# Reshaping a minibinder against an Alicyclobacillus thioesterase domain protein

The starting design is a 64-residue minibinder that lays its strands against the strands of a thioesterase domain-containing protein from Alicyclobacillus. All structures here are modelled, so every effect on binding is a prediction.

Target sequence: MRFILQPLDQFLGFQYQRLSSARVLILLQLKPIHFNSVGVVHGGIISTMVDVAMSNLVEADENGVQRAVTTDLHTTFVTGATGEMLAAEASIVKQGRRLMYAECEVRNDQDQLVARSVGTFFMKQTE

Starting binder: MIVKAKSEEELKEQVEAFVKEKGEKVVESFEIPSPNPNPSTGKPLIFYLYLLSKGDYLLVWQRA

Modelled complex:
Amino acid sequence: MRFILQPLDQFLGFQYQRLSSARVLILLQLKPIHFNSVGVVHGGIISTMVDVAMSNLVEADENGVQRAVTTDLHTTFVTGATGEMLAAEASIVKQGRRLMYAECEVRNDQDQLVARSVGTFFMKQTE
Amino acid sequence: MIVKAKSEEELKEQVEAFVKEKGEKVVESFEIPSPNPNPSTGKPLIFYLYLLSKGDYLLVWQRA
Repeated sequence: MRFILQPLDQFLGFQYQRLSSARVLILLQLKPIHFNSVGVVHGGIISTMVDVAMSNLVEADENGVQRAVTTDLHTTFVTGATGEMLAAEASIVKQGRRLMYAECEVRNDQDQLVARSVGTFFMKQTE
Repeated sequence: MIVKAKSEEELKEQVEAFVKEKGEKVVESFEIPSPNPNPSTGKPLIFYLYLLSKGDYLLVWQRA
């Protein structure tokens, strides 16, 4: 199943892996640019990571263009993220015709839950 | 599950222990090097992902 091709993911350093047809893993080696002024990972980096993870639950088209767009994203930041890496695991909660409901958990290099997210995605029309 | 391995030997031990604990078989494995090394260390992380037969996975990370 193809992943979405977009420059931001490469700039941030995301790696993708499909765990199943309904589960995606995003991996990130942490670098100084990912951290905020208090020394934990920027909430915006984590929010981007979970959005990318859940968006990739839907296979991209032949050109790497996403077939679904985010309509709602709600992230709870459980613990300030530090360490060497983050992993985001996204899962389909409910796949409808026009809407997909998904969830995502982010864990650090000590397997600690640092963030939890839910999102809704609108399936684009094929033309 | 996410764990660190400091060596190839520790990696093998982590995989064997996880497989024994879960009572499953490894059905796929991946080596995923990070594309952007930390300039301070000069070396990227390598992720080793092991998918097990009942849906469990082990993610092992190592500095290259």

In the middle of the interface, binder Ile32, Phe47, Leu49, Leu51, Tyr57 and Leu59 cover a hydrophobic patch formed by target Leu19, Leu25 and Leu27. To one side, binder Ile2, Leu45 and Trp61 surround target Met85, and binder Arg63 forms a salt bridge with target Glu84. A binder loop runs past target Gln29 and Lys31.

Each round changes the best design so far, called the reference.

## The leucine patch and the nearby loop

What does L51I do? The modelled interaction gets stronger, and the change enters the reference. Both side chains rest against target Leu19. Isoleucine's branched shape suits a strand, which may help, but the contacts show no difference.

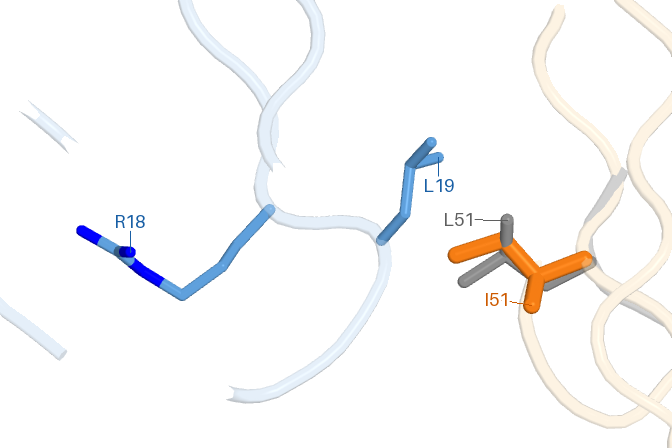
L51I beside target Arg18 and Leu19, with the old side chain gray, the new one orange and target residues blue. Dashes in these pictures mark polar contacts in a single prediction; a bond that most other predictions lack is treated as absent in the text.

How does P33L/N36D/L49Y fare? The modelled interaction is far weaker, with no reliable placement for the binder. In the reference, binder Pro33 and Asn36 hydrogen-bond to the target, while Leu49 fits against target Gln17, Leu19 and Leu25. Tyrosine could crowd that spot, though any of the changes may contribute.

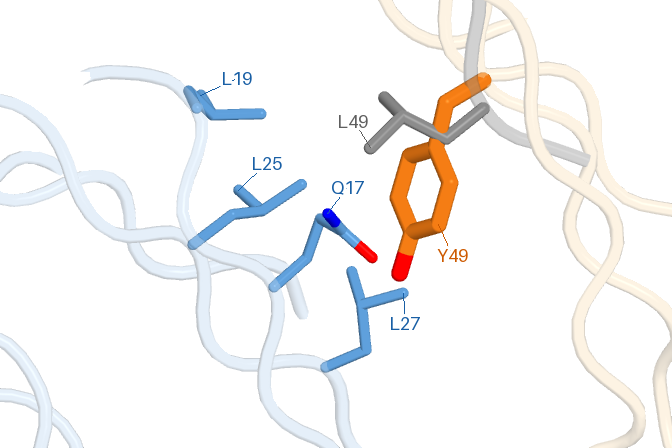
L49Y with target Gln17, Leu19, Leu25 and Leu27.

What about P33I alone? Predicted binding holds level, and the reference keeps proline. The backbone hydrogen bond to target Gln15 fades to a glancing contact, so that bond seems dispensable here.

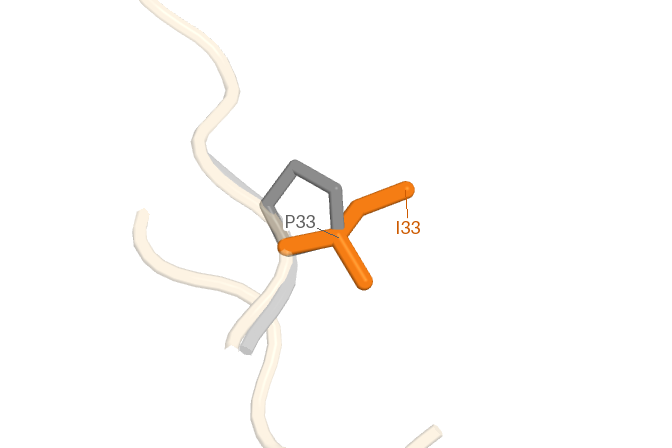
P33I, with no target residue near enough to draw.

Does P37V matter? The modelled interaction stays about the same, and the change is not kept. Binder Pro37 only grazes target Lys31 and valine makes no lasting contact, so little seems to be at stake.

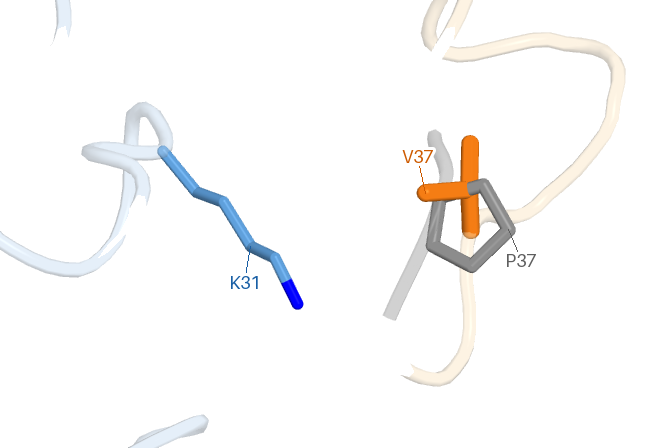
P37V next to target Lys31.

## Across the strands, from target Gln15 to Asp111

What happens with I2R/F30L/L49M/W61Y? The modelled interaction weakens sharply, and the binder finds no settled position. Binder Ile2 and Trp61 normally share target Met85 and Asp109, while Phe30 and Leu49 meet target Gln17. Arginine brings a charge close to target Arg107 and tyrosine offers a smaller ring than tryptophan, but their effects cannot be separated from the rest.

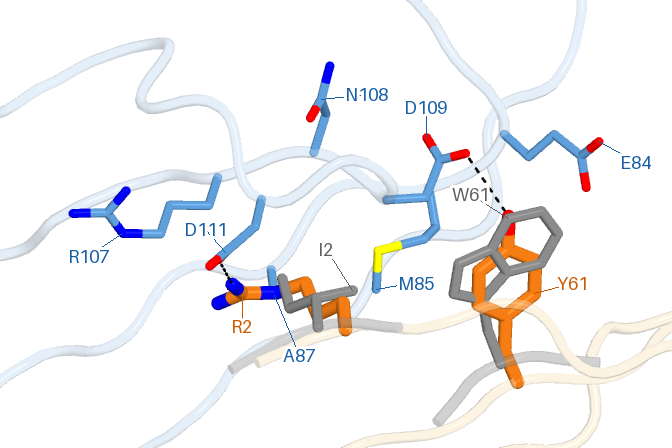
I2R and W61Y near target Glu84, Met85, Arg107, Asp109 and Asp111.

And I2E/L45Q/Y57Q/L59F? This gives a much weaker modelled interaction, with no trustworthy arrangement of the pair. Polar side chains replace binder Ile2 and Leu45 beside target Met85, and Tyr57 over target Leu19 and Leu25. Losing that hydrophobic cover is a plausible cause, as is extra bulk at binder position 59, against target Leu27.

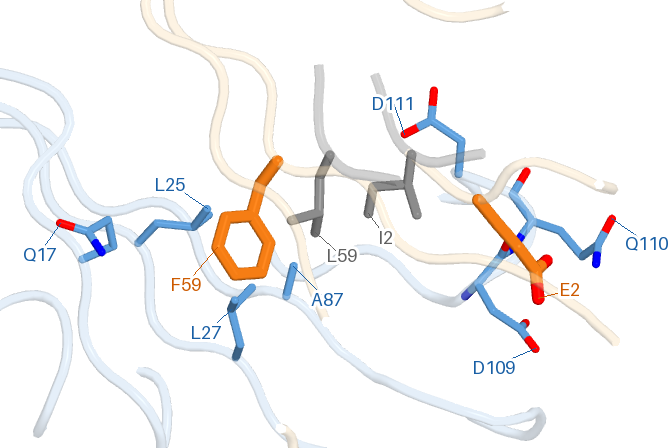
I2E and L59F laid onto the earlier design's pose, near target Leu25, Leu27, Asp109 and Asp111.

Where does F30H/P35T/F47M/Y57R lead? To a far weaker modelled interaction and an uncertain binding position. The aromatic rings of binder Phe30, Phe47 and Tyr57 are all replaced. Arginine could in principle pair with target Glu89, but it is probably a poor cover for the neighbouring leucines.

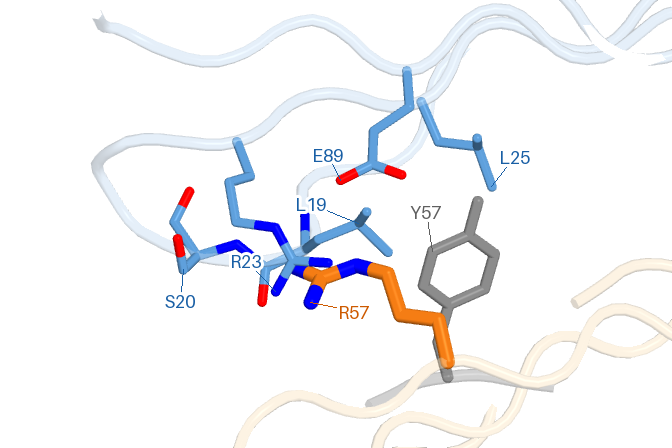
Y57R laid onto the earlier design's pose, with target Leu19, Arg23, Leu25 and Glu89.

What does P35T do by itself? The modelled interaction is essentially unchanged, so proline stays. Contact with target Gly13 and Gln15 loosens, while binder Thr41 picks up target Pro32. P35T alone therefore seems unlikely to explain the previous round.

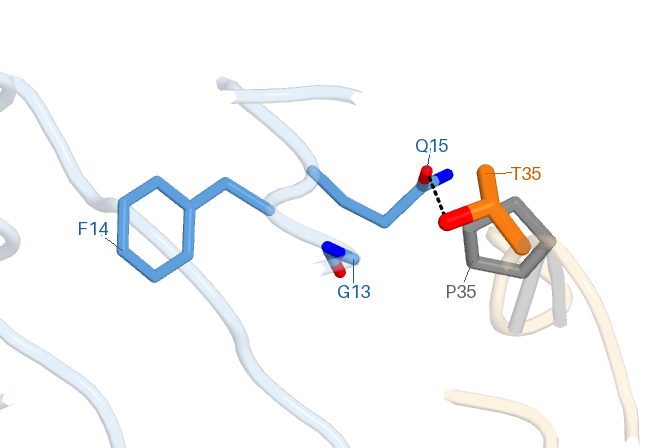
P35T beside target Gly13, Phe14 and Gln15.

What comes of K43E/F47L/Y57V? The modelled interaction becomes much weaker, and the complex cannot be placed with confidence. Binder Lys43 only brushes target Gln29, but Phe47 spans target Leu27 and Met85, and Tyr57 covers the leucine patch while hydrogen-bonding to target Glu89. The smaller replacements remain hydrophobic, suggesting that reach matters too.

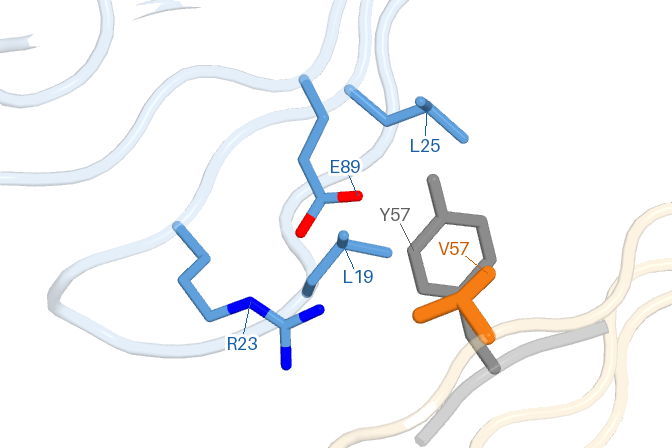
Y57V with target Leu19, Arg23, Leu25 and Glu89.

How about M1H/P33V/K43Q/Y57F? The modelled interaction gets weaker. Binder Phe57 still meets target Leu19, Leu25 and Glu89, but lacks the hydroxyl for the hydrogen bond. Binder Val33 loses the backbone bond to target Gln15, and contacts with target Met85, Leu27 and Gly13 slip elsewhere. New hydrogen bonds, from binder His1 to target Asp111 and from the binder Gln43 backbone to target Gln29, apparently do not compensate.

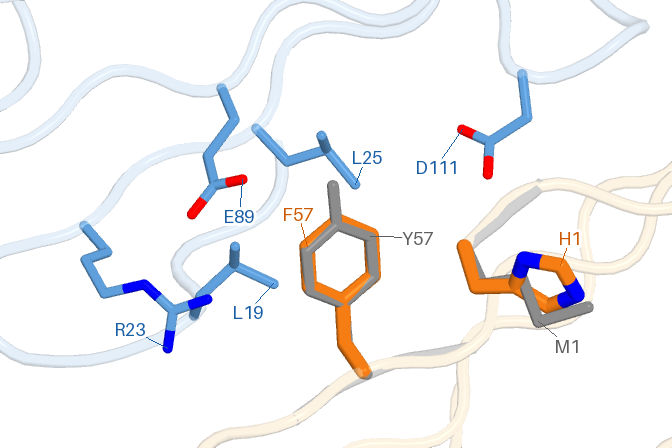
Y57F and M1H with target Leu19, Leu25, Glu89 and Asp111.

What is the effect of I32L/P33L/L49F/R63K? A large weakening of the modelled interaction. Binder Lys63 keeps the salt bridge and Leu33 keeps the backbone bond, but Leu32 only skims target Gln15, Gln17 and Leu27. Binder Phe49 trades target Gln17 and Leu19 for Leu27, while Ile51 and Leu59 lose their target leucines and Leu45 loses its bond to target Gln29. The centre seems sensitive to side-chain shape.

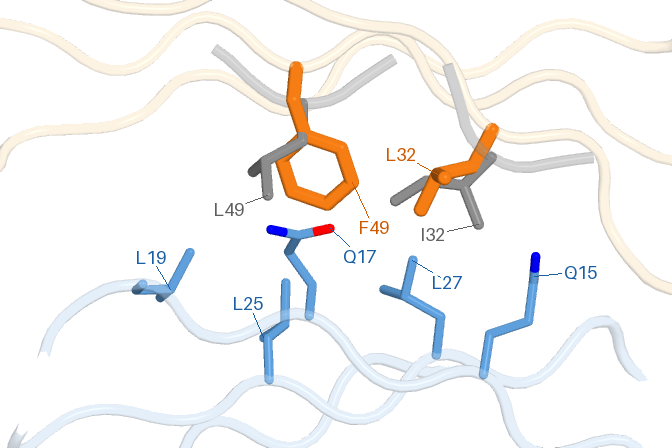
L49F and I32L against target Gln15, Gln17, Leu19, Leu25 and Leu27.

What follows from F30M/I32Y/P33F? The modelled interaction ends up far weaker. Binder Tyr32 keeps target Gln17 but gives up Gln15 and Leu27, Met30 hardly reaches Gln17, and Tyr57 sits less snugly against target Glu89. With binder Phe33 retaining the backbone bond, a poor fit at position 32 is a reasonable but unproven suspect.

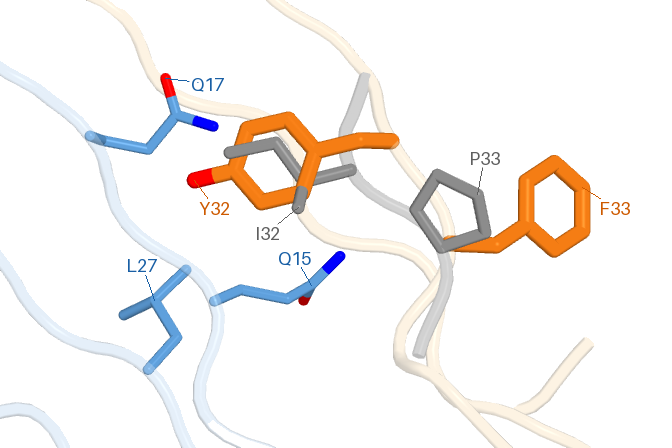
I32Y and P33F near target Gln15, Gln17 and Leu27.

## Around target Glu84 and Met85

How does I2E/L45D/Y57E/R63I turn out? The modelled interaction is much weaker, and no dependable complex emerges. Three acidic side chains arrive at positions near target Asp109, Asp111, Glu84 and Glu89, and the salt bridge from binder Arg63 is removed. Charge repulsion and lost hydrophobic contact probably both contribute.

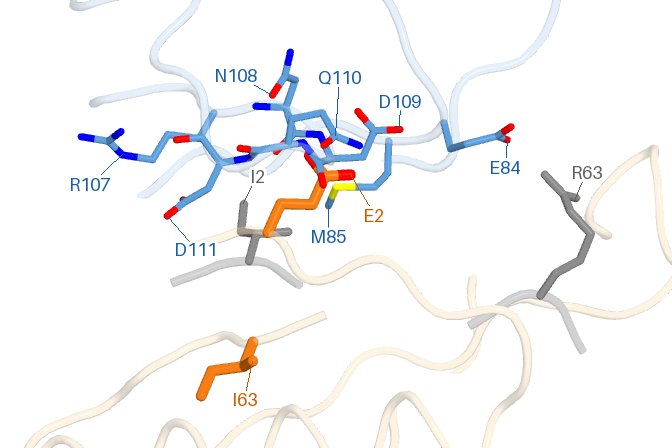
I2E and R63I laid onto the earlier design's pose, near target Glu84, Met85, Asp109 and Asp111.

What does E31R/P37V/N38S/L45I bring? The modelled interaction strengthens, and all four changes join the reference. Binder Ile45 preserves leucine's contacts with target Gln29, Glu84 and Met85, including the backbone bond to Gln29. Binder Val37 grazes Gln29, and binder positions 31 and 38 have no consistent partner before or after. These contacts leave the gain unexplained.

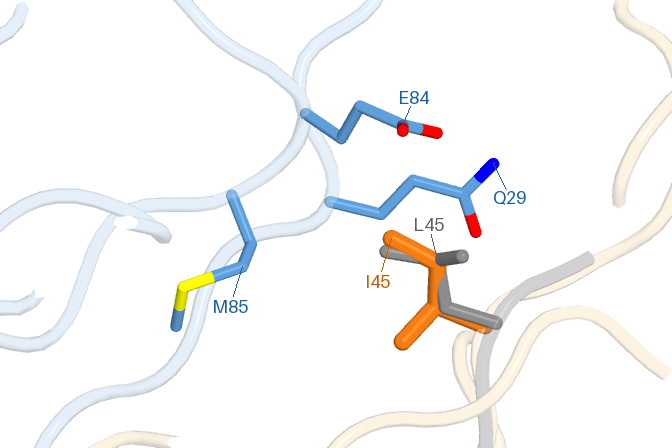
L45I with target Gln29, Glu84 and Met85.

What does I2Y do alone? It makes the modelled interaction far weaker. Binder Ile2 nestles among target Met85, Arg107, Asp109 and Asp111. Tyrosine keeps Arg107 and Asp111 and reaches target Ala87, but loses Met85 and Asp109. The site appears to prefer a compact hydrophobic side chain.

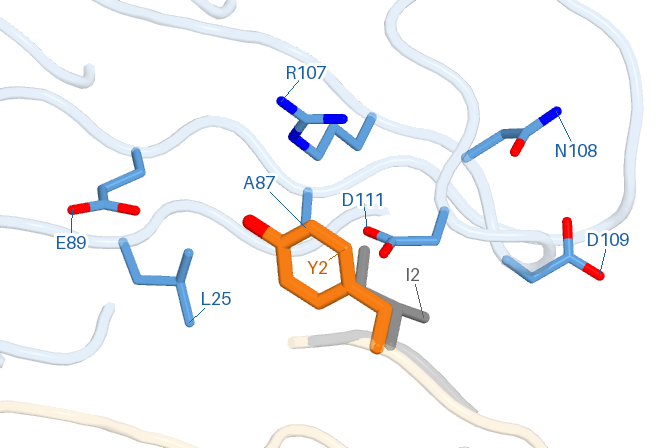
I2Y among target Ala87, Arg107, Asp109 and Asp111.

And F30H/S40K/R63Y? The modelled interaction gets stronger, and all three changes are kept. Binder Tyr63 replaces the salt bridge to target Glu84 with a hydrogen bond and close contact. Binder His30 eases away from target Gln17, and Lys40 has no regular partner. In the loop, binder Asn36 now hydrogen-bonds to the backbone of target Gln29, and Pro39 meets target Pro32. Both Tyr63 and the loop contacts could contribute, but no change is tested alone.

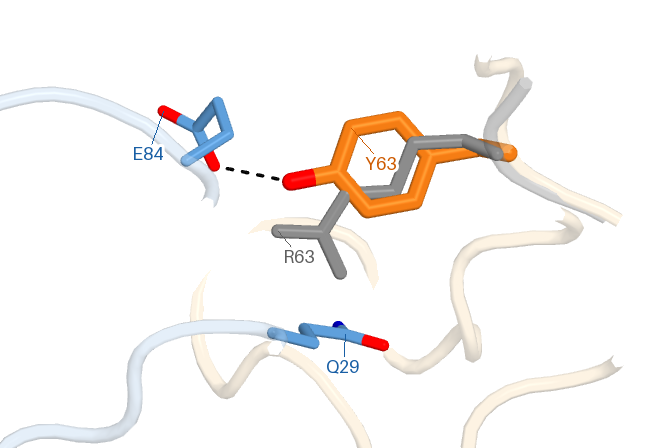
R63Y beside target Gln29 and Glu84.

## The whole interface

That last variant is the best overall. It carries F30H/E31R/P37V/N38S/S40K/L45I/L51I/R63Y, and its modelled interaction is far stronger than the starting design's, with a confidently predicted interface.

Final binder: MIVKAKSEEELKEQVEAFVKEKGEKVVESHRIPSPNVSPKTGKPIIFYLYILSKGDYLLVWQYA

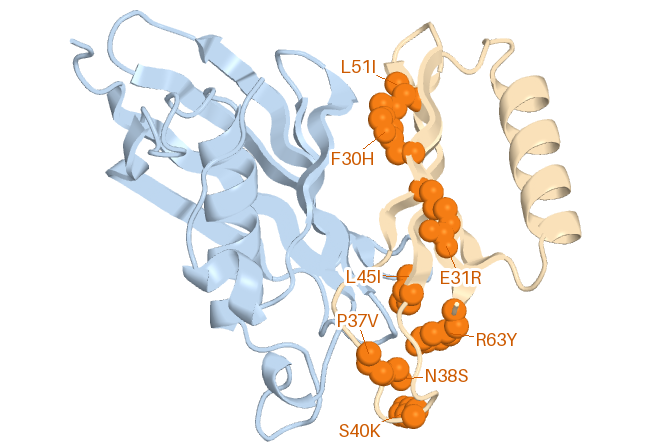
The final complex, with the target pale blue, the binder pale orange and side chains that differ from the start as orange spheres.

The predictions favor close hydrophobic cover of target Leu19, Leu25 and Leu27, supplied by binder Ile32, Phe47, Leu49, Ile51 and Leu59. Binder Tyr57 completes it, with a ring for the leucines and a hydroxyl for target Glu89. Around target Met85, they favor compact Ile2 and Ile45 on the binder, alongside Trp61. Target Glu84 accepts a hydrogen-bonding tyrosine at binder position 63, so a salt bridge is not required. Binder loop positions 35 and 37 are more forgiving, and the best design holds target Gln29 through several hydrogen bonds.

The clearest thing to avoid is tyrosine at binder position 2. The predictions also disfavor charged or polar replacements at binder positions 2, 45 and 57, and aromatic rings at 32 and 49, although that evidence comes only from combined changes.